Client: The site on my target, the PRC barrel domain of ribosome maturation factor RimM from Thiobacillus denitrificans, features a glutamate on a strand just before a short loop. What does an antibody need there?

The target sequence is: ENEFYWSDLIGLTVMNREGVELGKVDSLMESGAHDLLVVKGRREHLIPFVAAFVGKVDLAGGTVEVDWGEDY

My starting Fv is: VH: QVQLPESGPRLVKPSETLSLTCSVSGEFINNQYYIWTWIRQHPGKGLEWIGNILVSGYTDYSPSLKTRLTISIDTSKNQFYLRLNSATAADTAVYYCARLTFVVGYPGSYYDHTVVWGQGTTVTVSS VL: DIVMTQSPLSLPVTPGEPASISCRSSQSLQRFSGRTYLDWYLQKPGQSPQLLIYLVSRRASGVPDRFSGSGSGTYFTLKISRVEAEDVGVYYCMQDFQLPYTFGQGTKVEIK

Backbone model:
């Protein structure tokens, strides 16, 4: 299955599709009908954990790809 | 000040397509934190969520309307749209566009639960 | 779909007196964090809905402290400690726990 425990996501390096490192997953939080990745780097990003924004999760490589602008 | 005026024909014939535009002013629609939303209010009845669109074009539709519903977005015009095919009298309602956010109960965020509603537009489906 | 049921549907009030509206959900609105995703809206005559309360009990910006929300699980209450003439309109509870978002039927508050 493609299920991930929230704890498995903590510490992953978050890369956007432009090749920019946004930071690391600090935590996840609930937000209504959605969950958010809390990503901390140069700034904090709150990335909705939905297929529209979150792509490949590579636990072995320690990364998660997102479709997310670095200025958000 | 952010405003969400709705526009479009106010009278729609049965079997035709109900089409509405939400024009976003005071802010850019191209924002990944926002959930661009259509909600309607039937005469003498309550509110019904129709569907959402994200800046990416990703949509969620009410199951009861899904087969007739298209929501689209044009970031260059700062607008998003509602199209409801095969209109019937049951589609007569006040239609609202709204801006919801992904962030609810996170007070350090600029986006925390900052909900905005349009003023509403009445659409009547009648011969 | 989560069904939201309000009571009463019509609430005539006297200015200066308290008012109370209840809302029941067909399932719990509490997620694993303990947070409960229940909102209250007011639609004043001729206006679009405006958010009053979110997360059961948090007042939205600019909402007077005479409005308070409470409840847990599947049963929720909106209270107005002293009703003012400007509080007339239709009150809706809403869940944003899951899609589709759903609203209660509304409670019409009017001065008797």
């Amino acid at each position: 299955e493609n299920e991930f425990y929230w704890s498995d996501l903590i510490g992953l390096t978050v890369m956007n599709r432009e090749g920019v490192e946004l930071g690391k997953v600090d935590s996840l939080m609930e937000s209504g009908a959605h969950d958010l990745l809390v990503v901390k780097g140069r700034r904090e990003h709150l990335i909705p954990f939905v297929a529209a924004f979150v792509g490949k999760v590579d636990l072995a490589g320690g990364t998660v790809e997102v479709d997310w602008g670095e200025d958000y | 000040q952010v405003q969400l005026p709705e526009s479009g024909p106010r009278l729609v014939k049965p079997s035709e397509t109900l089409s509405l535009t939400c024009s976003v002013s005071g802010e850019f629609i191209n924002n990944q934190y926002y959930i661009w939303t259509w909600i309607r209010q039937h005469p003498g009845k309550g509110l019904e969520w129709i569907g959402n669109i994200l800046v990416s074009g990703y949509t969620d539709y009410s199951p009861s309307l899904k087969t007739r519903l298209t929501i689209s977005i044009d970031t260059s015009k700062n607008q998003f749209y509602l199209r409801l095919n095969s209109a019937t009298a049951a589609d007569t309602a006040v239609y609202y566009c709204a801006r919801l956010t992904f962030v609810v109960g996170y007070p350090g965020s600029y986006y925390d639960h900052t909900v905005v509603w349009g003023q509403g537009t009445t659409v009547t489906v009648s011969s | 779909d989560i069904v939201m049921t309000q009571s009463p549907l019509s609430l005539p009030v006297t200015p200066g007196e308290p008012a109370s509206i209840s809302c029941r959900s067909s399932q719990s609105l509490q997620r694993f964090s303990g947070r409960t995703y229940l909102d209250w809206y007011l639609q004043k005559p001729g206006q679009s809905p405006q958010l009053l309360i979110y997360l059961v009990s948090r007042r939205a910006s600019g909402v007077p402290d005479r409005f308070s929300g409470s409840g847990s699980g599947t049963y929720f209450t909106l209270k107005i400690s002293r009703v003012e003439a400007e509080d007339v309109g239709v009150y809706y509870c809403m869940q944003d726990f899951q899609l589709p978002y759903t609203f209660g039927q509304g409670t019409k508050v009017e001065i008797k």

Consultant: The structures and binding effects here all come from computation, and only experiments could confirm them. Numbering is sequential along each chain; antibody residues carry VH or VL, and unlabelled ones are the target's.

Your glutamate is E30, met by VL R31, S33 and Y37. VL R31 also forms a salt bridge with D35, and VL D96 makes a backbone hydrogen bond with A33. VH Y33 rests against L46, and VH F102 against H34 and L36. This Fv is our initial reference.

Client: What does VH Y33N/VL L99T do?

Consultant: It ranks far lower, with no reliable binding mode predicted. In the reference, the CDR-H1 tyrosine covers L46, while the CDR-L3 leucine only grazes A33. Losing that ring against a hydrophobic side chain is the likelier cause, though neither replacement is tested alone.

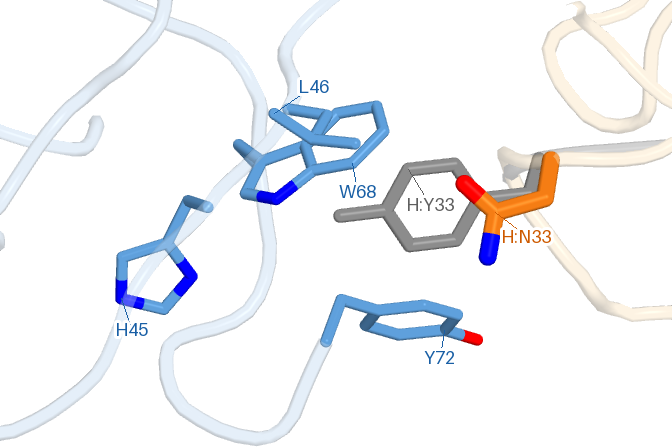
VH Y33N is overlaid on the earlier pose near target H45, L46, W68 and Y72, with the old side chain gray, the new one orange and target residues blue. Here and below, any dashes link polar atoms that lie close in one sampled model; the text follows the consensus of the predictions, so the two can differ.

Client: And VH N30Q/N31L/Y33W/Y58H?

Consultant: This is predicted to be damaging, and its placement is uncertain. Of these positions, only VH Y33 has a steady contact in the reference. Tryptophan may be too bulky beside L46, but the other replacements could contribute.

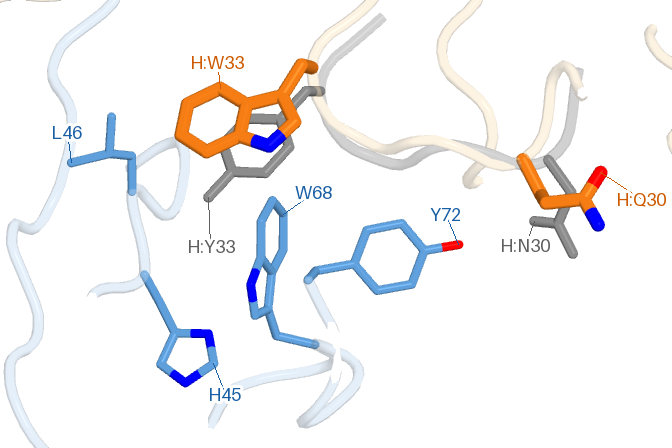
VH Y33W and N30Q are overlaid on the earlier pose near target H45, L46, W68 and Y72.

Client: How does VH V103T/VL Y37H compare?

Consultant: It is predicted to be tolerated, without displacing the reference. In CDR-L1, histidine gives up the tyrosine's contacts with S31 and G32 but stays against E30 and hydrogen-bonds to it, so a polar ring seems to suit this spot. The CDR-H3 threonine brushes E30, where valine brushed S31.

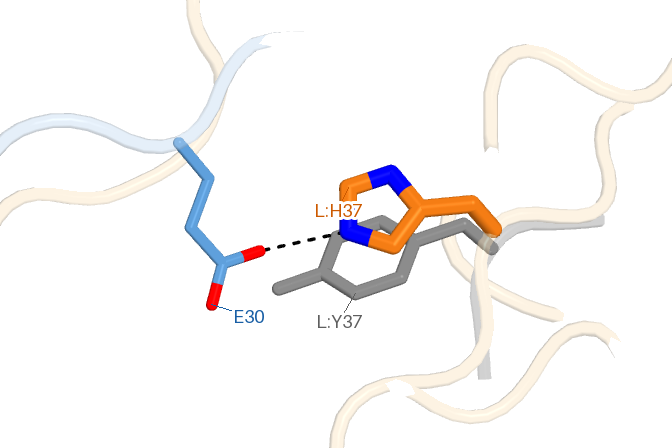
VL Y37H is shown beside target E30, with the old binder overlaid on the new pose.

Client: What about VH V104P/VL Q30L?

Consultant: The pair ranks higher and becomes the reference. Neither new residue holds a steady contact, and the old valine only skimmed E30. Elsewhere, VH S56 gains contact with Y72, and VH Y106 with V38. Proline may restrain CDR-H3 usefully, but direct contacts do not explain the gain.

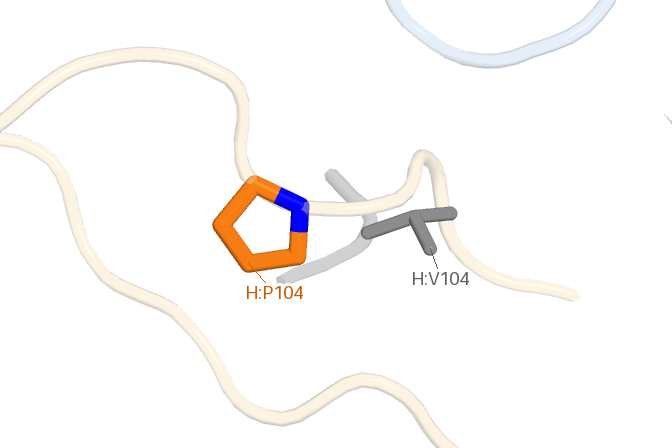
VH V104P is shown with the old binder overlaid on the new pose and no target residue near enough to draw.

Client: Suppose I take VH S56M/Y58F/S109Y/VL F32H.

Consultant: Expect little change in predicted binding; the reference stays. In CDR-H2, methionine keeps the serine's contacts with W68 and Y72, while phenylalanine retains V50 and F53 and trades P48 for H34. VH Y109 reaches M29, and VL H32 drops a faint E30 contact. The pose shifts, costing a backbone hydrogen bond between VH V103 and S31, so gains and losses may cancel.

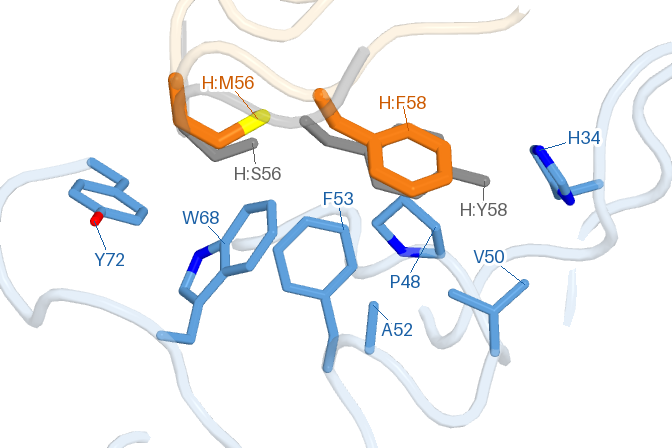
VH Y58F and S56M are shown with target H34, P48, V50, A52, F53, W68 and Y72.

Client: What happens with VL F32Y/Y37L?

Consultant: These are expected to hurt badly, and no dependable pose emerges. VL F32 hardly meets the target, but VL Y37 lies along E30, S31 and G32, hydrogen-bonding to E30 and the G32 backbone. Unlike histidine, leucine has no polar group to offer there, which makes it the main suspect.

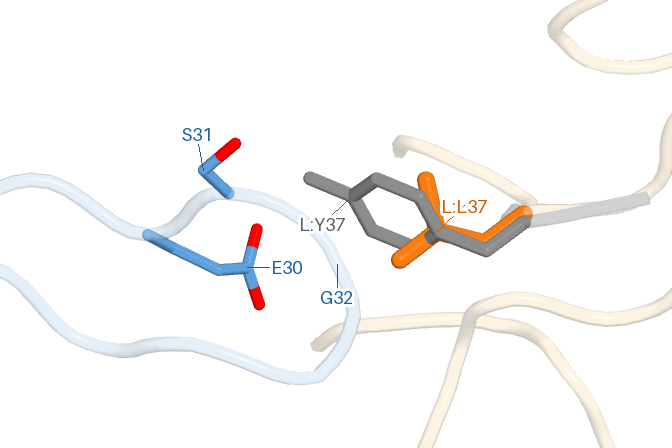
VL Y37L is overlaid on the earlier pose beside target E30, S31 and G32.

Client: And VH Y33S/Y58W?

Consultant: That design ranks lower. VH Y33 covers L46 and, in this reference, hydrogen-bonds to E44; serine loses the bond and only brushes M29, L36 and L46. Neighbouring VH Q32 also loses its bond to the E44 backbone. The tryptophan keeps V50 and F53, swapping P48 for A52. I infer that the loosened CDR-H1 matters more.

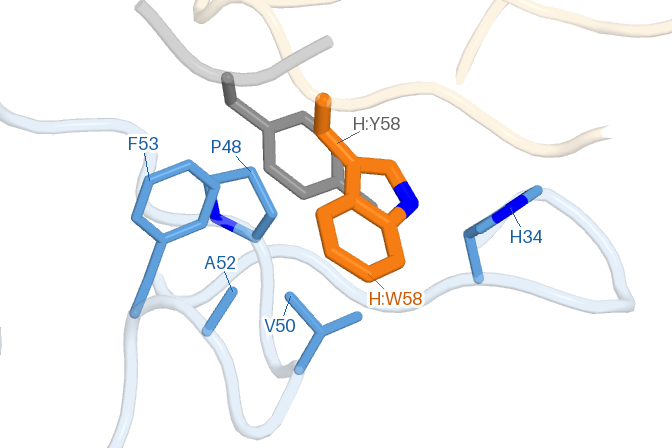
VH Y58W is shown with target H34, P48, V50, A52 and F53.

Client: Where does VL F32R/L99Y land?

Consultant: It ranks about level, so we keep the reference. Arginine touches E30 as lightly as phenylalanine did. Tyrosine preserves the leucine's A33 contact and adds a hydrogen bond to H34, but VH D60 loses its own bond to H34. That looks like one partner substituting for another.

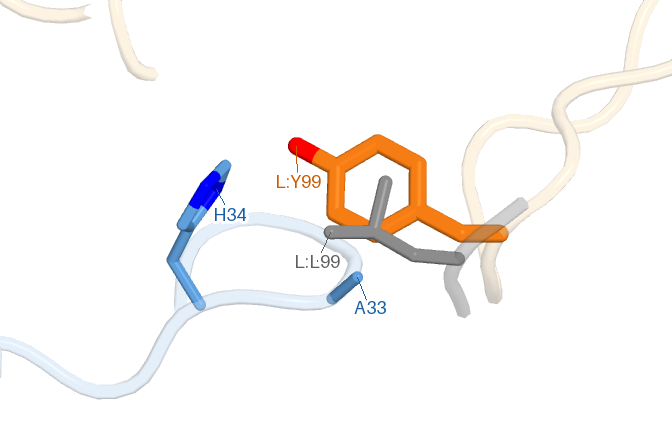
VL L99Y is shown with target A33 and H34.

Client: What is the prediction for VH Q32A/VL F32L/S33G/Y37L?

Consultant: It is severely damaging, leaving no credible modelled complex. VH Q32 normally hydrogen-bonds to the backbone of E44 and L46, and VL S33 and Y37 both bond to E30. Alanine, glycine and leucine side chains can do none of this. Stripping polar anchors from both chains is a plausible cause, though I cannot apportion it.

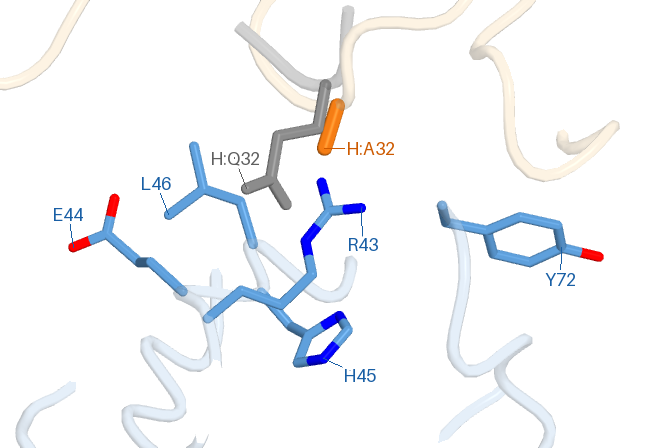
VH Q32A is overlaid on the earlier pose near target R43, E44, H45, L46 and Y72.

Client: How about VH I35W/VL F32R?

Consultant: This is predicted to be advantageous, and both replacements enter the reference. The large CDR-H1 tryptophan settles against H34, which isoleucine scarcely reached. VH F102 exchanges its H34 contact for L46 and gains a backbone hydrogen bond to S31. The arginine still only grazes E30 and appeared earlier in a neutral design, so tryptophan is the likelier contributor, though it is not isolated.

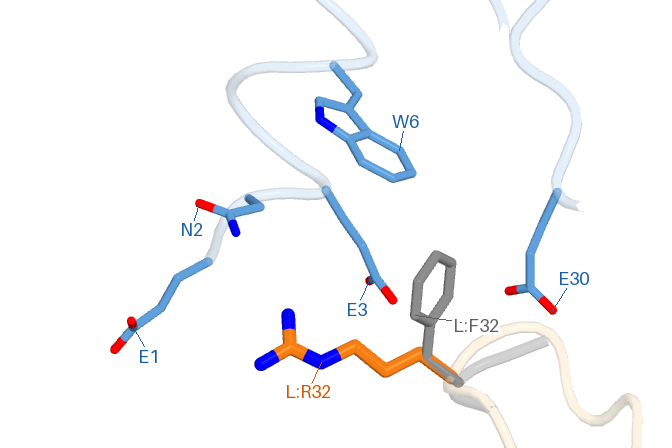
VL F32R is shown with target E1, N2, E3, W6 and E30.

Client: What do you make of VH S56T/VL F97V?

Consultant: It is expected to hurt. Threonine touches W68 and Y72 as serine did, and the CDR-L3 valine is as marginal at G32 and A33 as phenylalanine. The local contacts give no explanation. Farther off, CDR-H3 loses contacts with M29 and L36 and a hydrogen bond to the E30 backbone, which may outweigh a new salt bridge between VL R31 and E30.

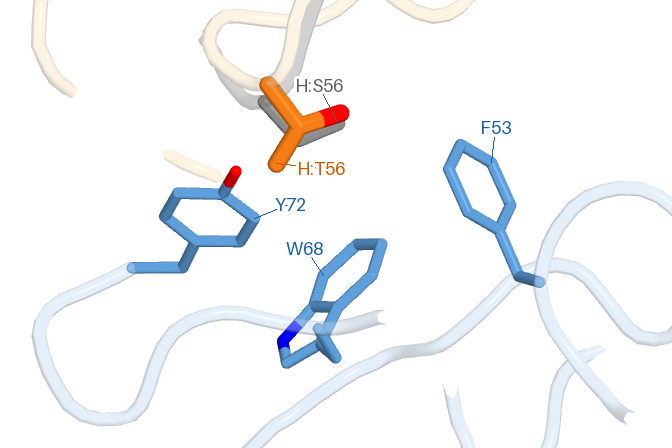
VH S56T is shown with target F53, W68 and Y72.

Client: And VH V55F/F102L/V103S/VL R31K?

Consultant: It ranks higher, giving us a new reference. VH F55 reaches W68 and Y72, an aromatic patch that valine did not engage. VH L102 keeps L36, L46 and the backbone bond to S31. VH S103 gives up contact with S31 and L36 but retains M29 and hydrogen-bonds to the E30 backbone. VL K31 stays against E30, without the arginine's bond to G32, and VH W35 gains a bond to S31. The added aromatic and polar contacts plausibly share the credit.

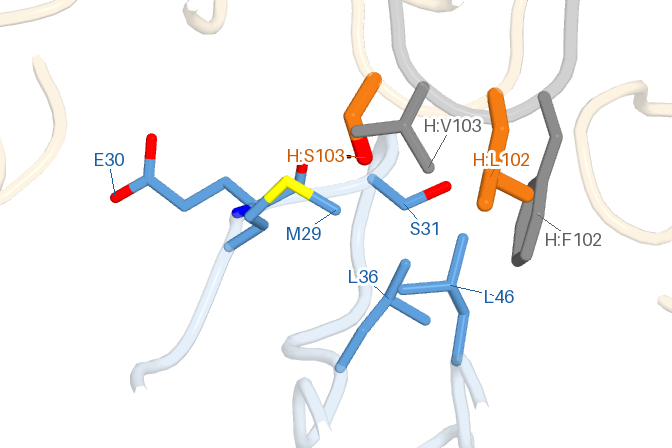
VH F102L and V103S are shown with target M29, E30, S31, L36 and L46.

Client: What follows from VH L100S/VL F97V?

Consultant: Both are predicted to be tolerated together, and the reference stands. VH position 100 has no lasting contact with either side chain, and VL position 97 stays peripheral. VL R32 picks up W6 and a backbone bond to E30, with no net benefit evident.

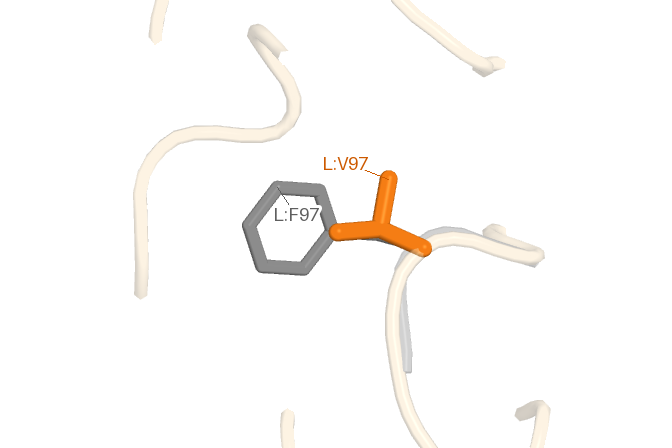
VL F97V is shown with no target residue near enough to draw.

Client: How does VH P104K/Y106L fare?

Consultant: It ranks much lower. VH Y106 lies across M29 and E30 and hydrogen-bonds to the E30 backbone; leucine keeps only M29. Lysine, like proline, makes no steady contact, but it may loosen CDR-H3, where VH Y111 lets go of L46. Either replacement could be responsible.

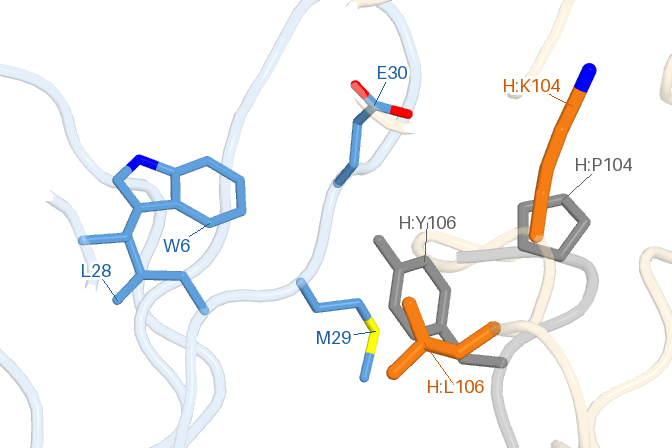
VH Y106L and P104K are shown with target W6, L28, M29 and E30.

Client: What about VH Y33R/S56V/Y106M/VL Y37K?

Consultant: The combination is predicted to be damaging. VH R33 forms a salt bridge with E44 but abandons L46. VH M106 holds M29 without E30, and VL K37 leaves E30 for the G32 backbone. VH V56 adds Y72, while VH F55 loses W68. Positive charge apparently does not make up for the lost tyrosine rings, even near glutamates.

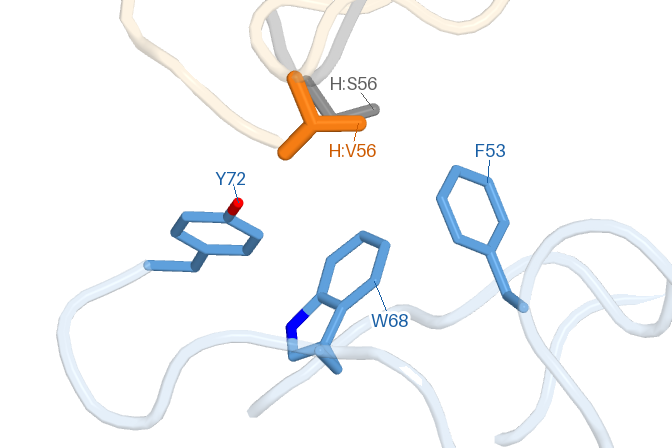
VH S56V is shown with target F53, W68 and Y72.

Client: And VH L54I/VL F97V?

Consultant: The ranking is essentially unchanged, as is our reference. Isoleucine meets P48 just as leucine does, so either aliphatic shape seems to serve. VL V97 again only skims G32 and A33. Its presence in neutral designs hints that VH S56T caused the earlier drop, although the reference was different then.

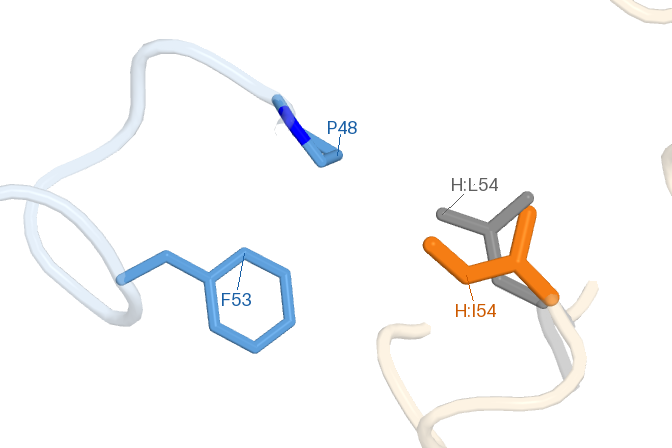
VH L54I is shown with target P48 and F53.

Client: What does VH F55V/Y58V/S103L/Y106N do?

Consultant: It is expected to hurt greatly. VH V55 no longer reaches W68 or Y72. VH V58 touches P48, F53 and W68, but gives up the tyrosine's H34, V50 and A52. VH L103 and N106 keep M29, yet both lose their bonds to the E30 backbone. Weakening CDR-H2 and CDR-H3 together probably accounts for the fall.

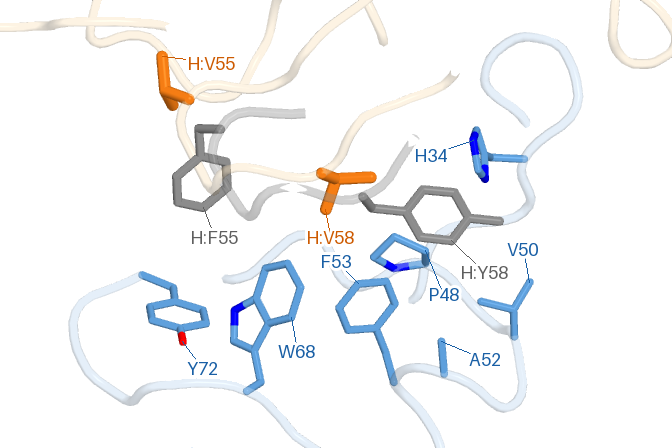
VH Y58V and F55V are shown with target H34, P48, V50, A52, F53, W68 and Y72.

Client: Which design comes out on top?

Consultant: The one carrying VH I35W/V55F/F102L/V103S/V104P and VL Q30L/R31K/F32R. It ranks far higher than the start, with a confidently predicted interface.

Its sequence is: VH: QVQLPESGPRLVKPSETLSLTCSVSGEFINNQYYWWTWIRQHPGKGLEWIGNILFSGYTDYSPSLKTRLTISIDTSKNQFYLRLNSATAADTAVYYCARLTLSPGYPGSYYDHTVVWGQGTTVTVSS VL: DIVMTQSPLSLPVTPGEPASISCRSSQSLLKRSGRTYLDWYLQKPGQSPQLLIYLVSRRASGVPDRFSGSGSGTYFTLKISRVEAEDVGVYYCMQDFQLPYTFGQGTKVEIK

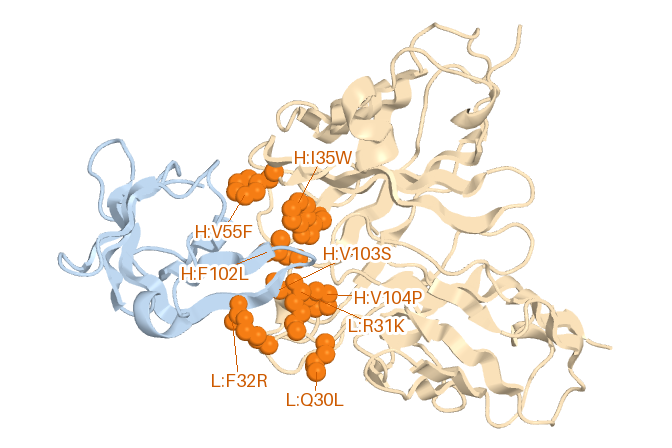
The whole final complex is shown with the target pale blue, the binder pale orange and side chains that differ from the start as orange spheres.

Client: So what does this target want from a binder?

Consultant: The predictions favor hydrogen-bond donors around E30: VL S33 and a polar ring at VL 37 for its side chain, and VH S103 and Y106 for its backbone. They favor VH W35 at S31 and H34, with VH D60 also bonding to H34, and VL L99 and Y101 at the G32–A33 loop. Along E44 to L46, they favor VH Q32 for backbone bonds and VH Y33 for its ring and hydroxyl.

The hydrophobic surfaces suit VH L102 at L36 and L46, VH Y111 at M29 and L46, leucine or isoleucine at VH 54 against P48, and aromatic rings at VH 55 and 58 over V50, F53, W68 and Y72. Proline at VH 104 is worth keeping, though its role is uncertain.

Since the replacements come in groups, single assignments remain inferences. Still, the predictions argue against replacing VH Y33 or Y106, putting leucine or lysine at VL 37, or shrinking the CDR-H2 aromatics.